Interviewer: What surface of the target does the binder cover?

Designer: The target is a PDZ domain-containing protein from Emiliania huxleyi. The site spans an acidic, helical stretch near the start of the chain and a patch of strands and loops. Everything said here about structures and binding comes from computational prediction, not measurement.

Interviewer: The target sequence is MCEDEEGDEDGADEDDELPAAEMKKMKKRNVTLTLERIDGSLGIAVAGNQVTAVHKNGAGEAAGLEIGDLITEVNGKDTHLDTFGSLLPKDKTKPIKLRVVRLDAL

The starting minibinder is SDAEVENQINMFYEYLLIEAMDGLSEEKMKKLEKIAEKVKPMAKSKKQRKRFRRLMRFLKKLKRALAAAAAAAAD

The two are predicted to dock like this:
Amino acid sequence: MCEDEEGDEDGADEDDELPAAEMKKMKKRNVTLTLERIDGSLGIAVAGNQVTAVHKNGAGEAAGLEIGDLITEVNGKDTHLDTFGSLLPKDKTKPIKLRVVRLDAL
Amino acid sequence: SDAEVENQINMFYEYLLIEAMDGLSEEKMKKLEKIAEKVKPMAKSKKQRKRFRRLMRFLKKLKRALAAAAAAAAD
Repeated sequence: MCEDEEGDEDGADEDDELPAAEMKKMKKRNVTLTLERIDGSLGIAVAGNQVTAVHKNGAGEAAGLEIGDLITEVNGKDTHLDTFGSLLPKDKTKPIKLRVVRLDAL
Repeated sequence: SDAEVENQINMFYEYLLIEAMDGLSEEKMKKLEKIAEKVKPMAKSKKQRKRFRRLMRFLKKLKRALAAAAAAAAD
């Protein structure tokens, strides 16, 4: 393999503190929500365990979910190794207790 | 797939961010390292490996900070 990476001269300085820079500008909140399906639908889209869309008038909006929320627990079960969808109760009439982490600008 | 790998790298970034903000502990560091071990073999493209390497660099900085805080905790 050739080492012809022209690399990281300017980008490294600007990018190597991504989490640190965001931690300095952000405030973490843990939010506990109850999500109840409306017409069998959650009313949200997720990528992994992060909310990427909240549909208008859907269950997610009614529960108070926001785009960017990271779902960290589903019914008391940690999501760090399991996906949000895999932890959902099979009974679609049951409410879903969520814990999410929301990052707010200071 | 590329989409799934991107999701896993994004999750690593977000867990790294939120665990560091909570006050770092050995238990949280071990969780982050387990996630890193899961994601490392998935990052196959040069771009994905660059992203992962940057996150690992930050994780190493956090690990150093944890060790320094433990050394100072006698005070």

What does the binder mutation Y15H do?

Designer: The variant ranks lower. Histidine puts a smaller, more polar ring in the first helix, but neither this variant nor the starting design has a convincing pose, so contacts cannot explain the drop. The parent sequence keeps Y15.

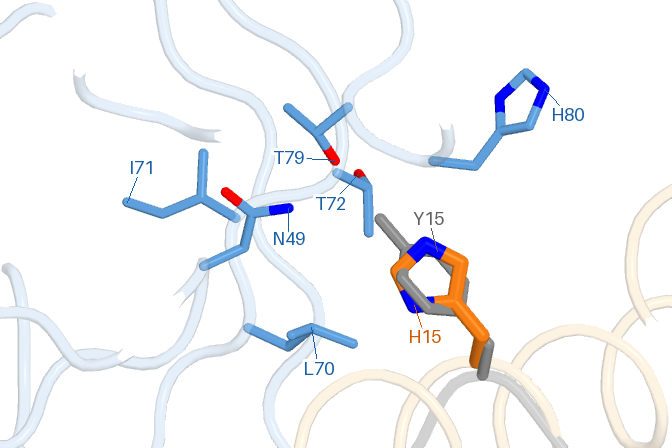
Y15H near target N49, L70, T79 and H80, with the old side chain gray, the new one orange and target residues blue. The close-ups each come from a single predicted structure, whose polar contacts are dashed; the description keeps to bonds found in a majority of the models.

Interviewer: And E14L, next door?

Designer: It is expected to enhance affinity greatly. With glutamate there is no reliable pose, whereas leucine lies against target Q50 and L70. The likely reason is that this patch accepts a hydrophobic side chain, while a carboxylate would have to shed water with little in return. This variant becomes the parent sequence.

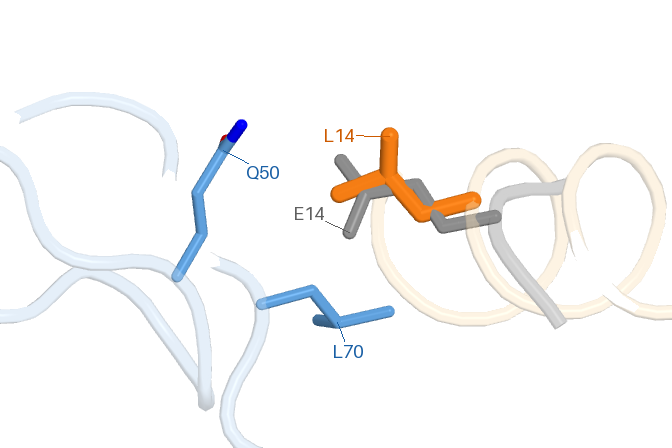
E14L with target Q50 and L70.

Interviewer: What about E6D?

Designer: It is predicted to be tolerated, with no real gain. Neither acid, early in the first helix, holds a contact with the target. Binder Y13 picks up target P19, to no evident benefit, and E6 stays.

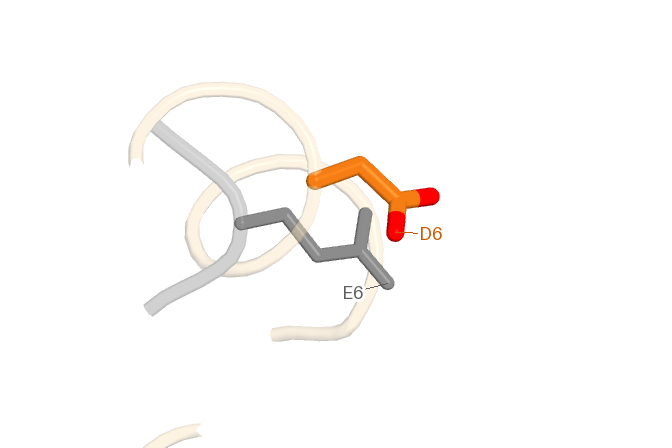
E6D, with no target residue near enough to draw.

Interviewer: How does N10R fare?

Designer: The modelled interface improves. Asparagine has no lasting partner, but arginine reaches from the first helix to hydrogen bond with target Q50 and the backbone of A47. Its length and hydrogen bond donors probably suit those acceptors. Binder Y13 also gains target P19 and binder L17 gains target E22, while binder R57 leaves target D16. R10 joins the parent sequence.

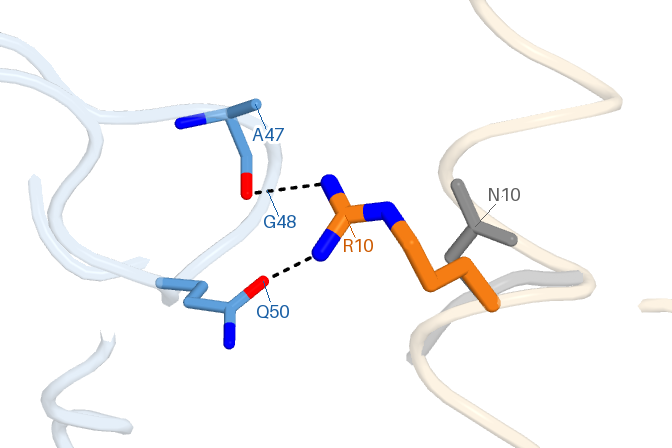
N10R with target A47, G48 and Q50.

Interviewer: What happens with L17E+R54K?

Designer: The pair is predicted to be severely damaging, and no dependable pose remains. In the parent sequence, L17 in the first helix rests on target P19, E22 and M23, and R54 in the third forms a salt bridge with target D15. Lysine preserves the charge, while glutamate brings an acid to a partly hydrophobic, already acidic spot. That makes L17E the suspect, though this variant cannot separate them. Both are dropped.

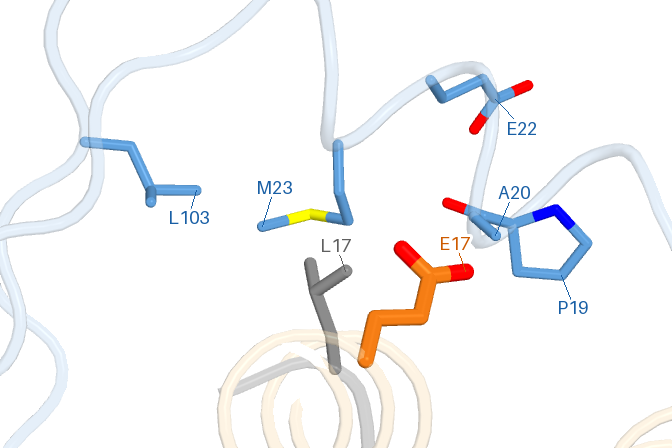
L17E with target P19, A20, E22, M23 and L103.

Interviewer: And S45T?

Designer: The ranking is essentially unchanged. This binder loop position has no consistent target contact as serine or threonine, so the extra methyl group has nothing to engage. S45 remains.

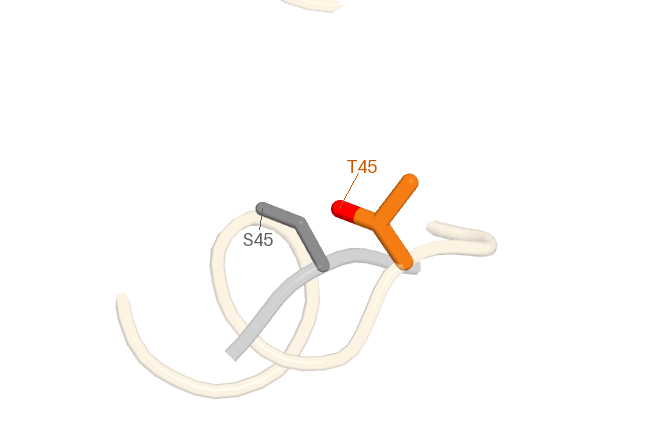
S45T, with no target residue within drawing range.

Interviewer: What about R10A+R57L?

Designer: Together they are computed to be unfavorable. Alanine gives up R10's hydrogen bonds to target A47 and Q50. Leucine, in the third helix, gives up R57's hydrogen bond to the backbone of target A12, and binder K61 slips off target D16. Removing positive charges may also hurt against so acidic a target. The blame cannot be divided, and both arginines stay.

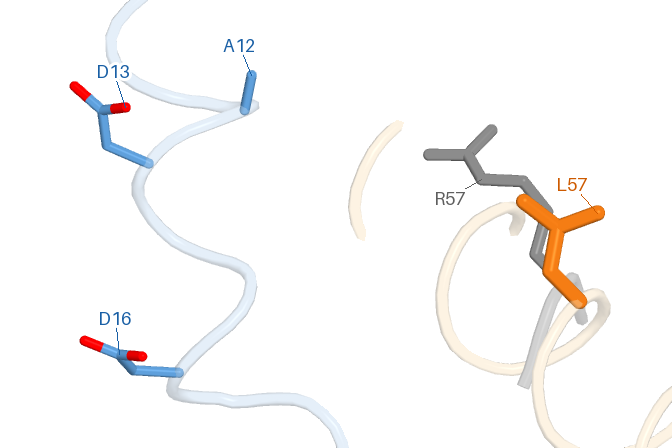
R57L with target A12, D13 and D16.

Interviewer: How about F58W?

Designer: It ranks about level with the parent sequence. Phenylalanine in the third helix touches target D16 and P19, while tryptophan keeps only P19. Binder Y13 trades its contact with P19 for a hydrogen bond to target E22. The larger ring seems to shuffle contacts without net benefit, so F58 is retained.

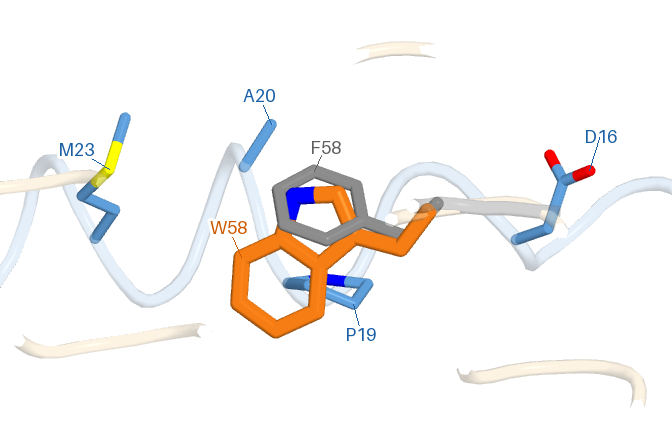
F58W with target D16, P19, A20 and M23.

Interviewer: And R54K alone?

Designer: This is predicted to be tolerated. Lysine reproduces arginine's packing and salt bridge with target D15, although binder K61 loses target D16. Since the parent sequence is the same as for L17E+R54K, that collapse points to L17E. R54 stays.

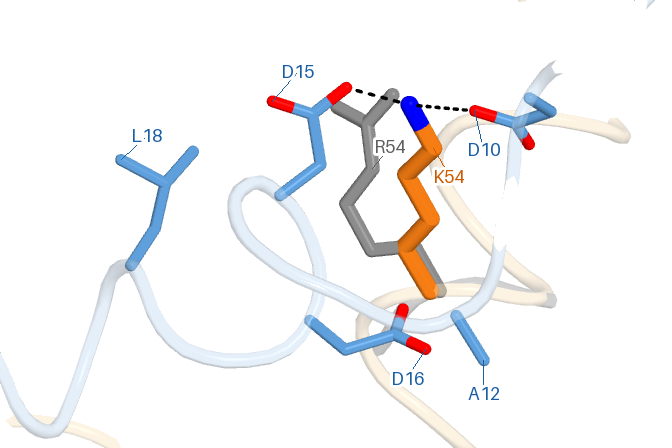
R54K with target D10, A12, D15, D16 and L18.

Interviewer: What does N7T do?

Designer: It is predicted to be advantageous. Asparagine in the first helix only grazes target A47 and G48, whereas threonine settles against A47, plausibly because its methyl group suits that small nonpolar side chain. Elsewhere, binder R54 gains a salt bridge with target D13, and binder K61 loses target D16. T7 is carried forward.

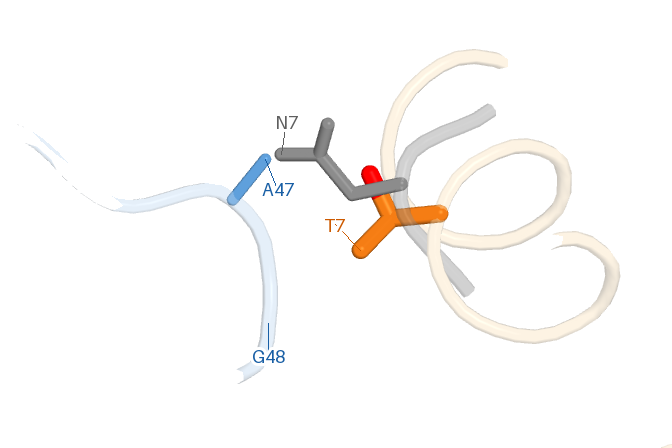
N7T with target A47 and G48.

Interviewer: And M11I+E19D, both in the first helix?

Designer: Expected affinity barely moves. Methionine covers target G48 and N49, isoleucine only G48, and either acid at position 19 hydrogen bonds to target H80. Binder I18 gains target K28 and binder K31 gains target L81, but binder M21 and D22 lose contacts around target K27, K28 and L103. These changes may offset each other. Neither mutation is adopted.

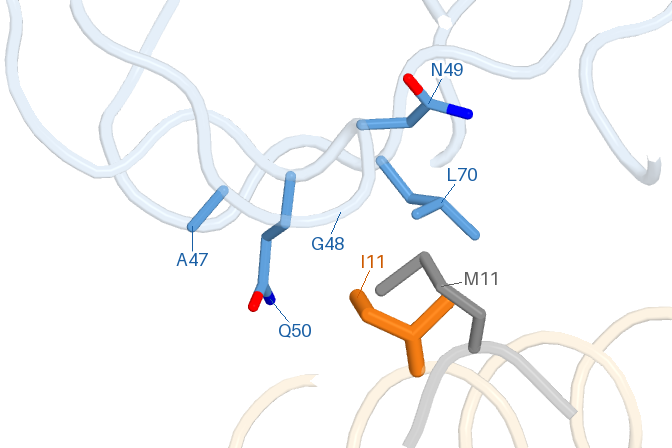
M11I with target A47, G48, N49, Q50 and L70.

Interviewer: What about M21I?

Designer: The modelled interface deteriorates. Methionine, late in the first helix, spreads across target M23, M26, K27, K28 and L103, while isoleucine reaches only M23 and K28. Binder I18 and F58 gain contacts, but binder L17 loses target P19 and binder R54 loses target D13. A long, flexible chain probably fits here better than a short, branched one. M21 stays.

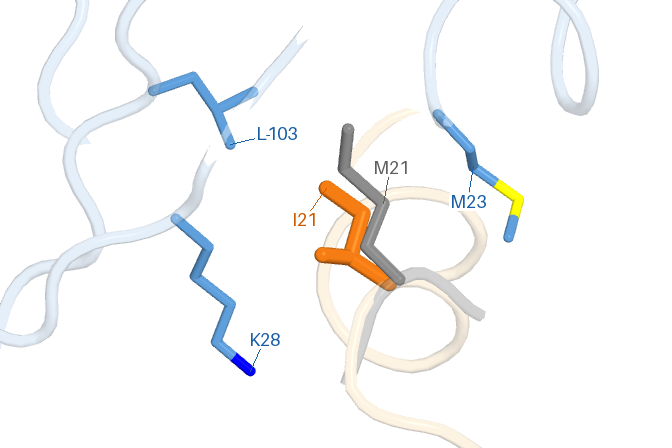
M21I with target M23, K28 and L103, the old binder laid onto the new pose.

Interviewer: How does R54S fare?

Designer: It is computed to be neutral. Arginine's salt bridge with target D13 disappears, and serine simply sits against target D15. With lysine also tolerated, this position appears permissive, and its charge pairing dispensable. The parent sequence is unchanged.

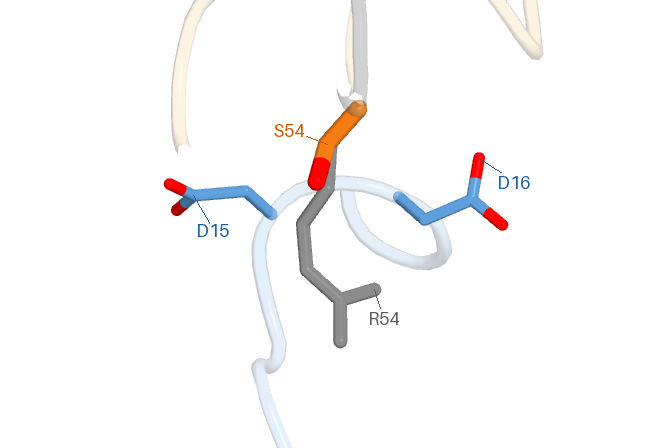
R54S with target D15 and D16, the old binder laid onto the new pose.

Interviewer: And I35S?

Designer: That is expected to reduce affinity. Isoleucine in the second helix leans on target H80, whereas serine merely brushes H80 and L81. Binder R54 loses target D13 too, but R54S suggests that matters little. Lost nonpolar bulk against the histidine ring is the likelier cause, so serine is rejected.

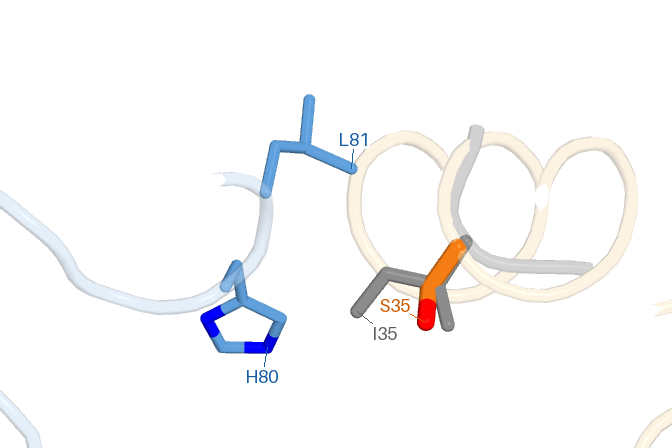
I35S with target H80 and L81.

Interviewer: What about E19D+I35M?

Designer: This variant ranks higher. Aspartate keeps the hydrogen bond to target H80, and methionine, like isoleucine, lies against that ring. Binder Y15 gains packing with target T79, while binder Y13, I18 and M21 lose target P19, L70 and K27 respectively. The pair may seat the H80 loop better, but the contacts do not clearly explain the gain, and neither mutation appears alone to earn the credit. Both enter the parent sequence.

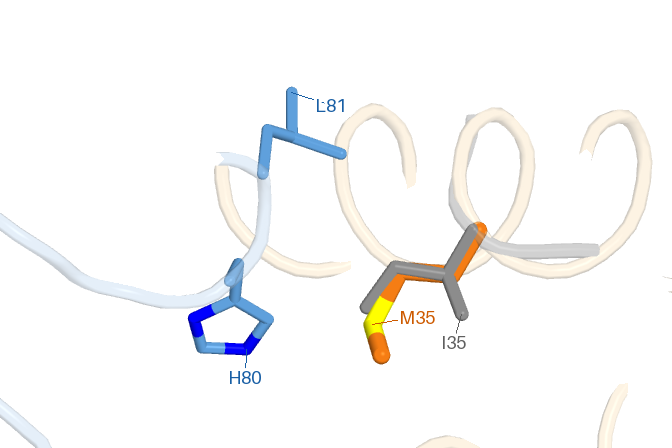
I35M with target H80 and L81, the old binder laid onto the new pose.

Interviewer: And D2E+I9L?

Designer: They are predicted to be tolerated, without improvement. Neither first-helix position engages the target steadily, before or after. Binder R54 loses its salt bridge with target D15, again at no apparent cost. Neither is kept.

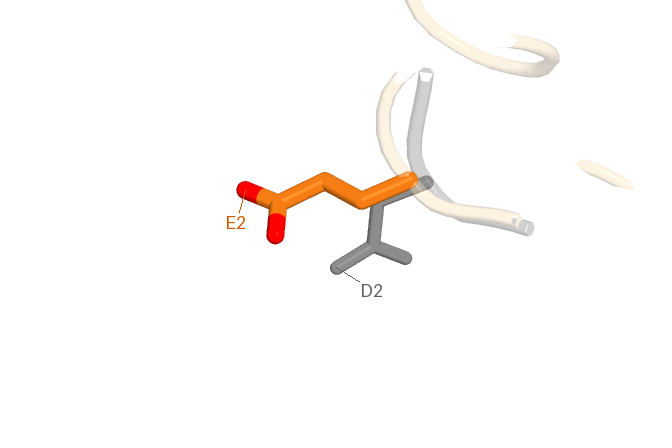
D2E, with no target residue close enough to show.

Interviewer: Which design is best overall?

Designer: The one carrying N7T+N10R+E14L+E19D+I35M. It ranks far higher than the start and has a confidently predicted interface.

Its sequence is SDAEVETQIRMFYLYLLIDAMDGLSEEKMKKLEKMAEKVKPMAKSKKQRKRFRRLMRFLKKLKRALAAAAAAAAD

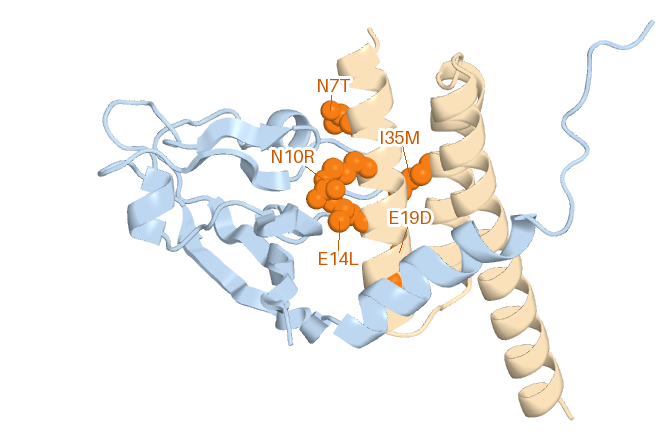
The whole final complex, with the target pale blue, the binder pale orange and side chains that differ from the start as orange spheres.

Interviewer: So what does this target want from a binder?

Designer: The predictions favor a first helix with a largely hydrophobic face: L14 against target Q50 and L70, L17 against target M23, and a long, flexible M21 across target M23, M26 and K28. Toward the helix's start, they favor a small threonine at position 7 on target A47 and an arginine at position 10 that hydrogen bonds to target Q50.

Around target H80, they favor an acid at binder position 19 and a sizeable nonpolar side chain at 35. Binder Y15 packs here too and hydrogen bonds to target N49 and T79. Modelled salt bridges join binder D22, K31 and K61 to target K28, D78 and D16, though no mutation tests them directly. Binder position 54 is forgiving, and the swaps at 2, 6, 9 and 45 offer nothing.

The predictions argue against glutamate at binder positions 14 or 17, histidine at 15, isoleucine at 21, serine at 35, and removing R10 and R57 together.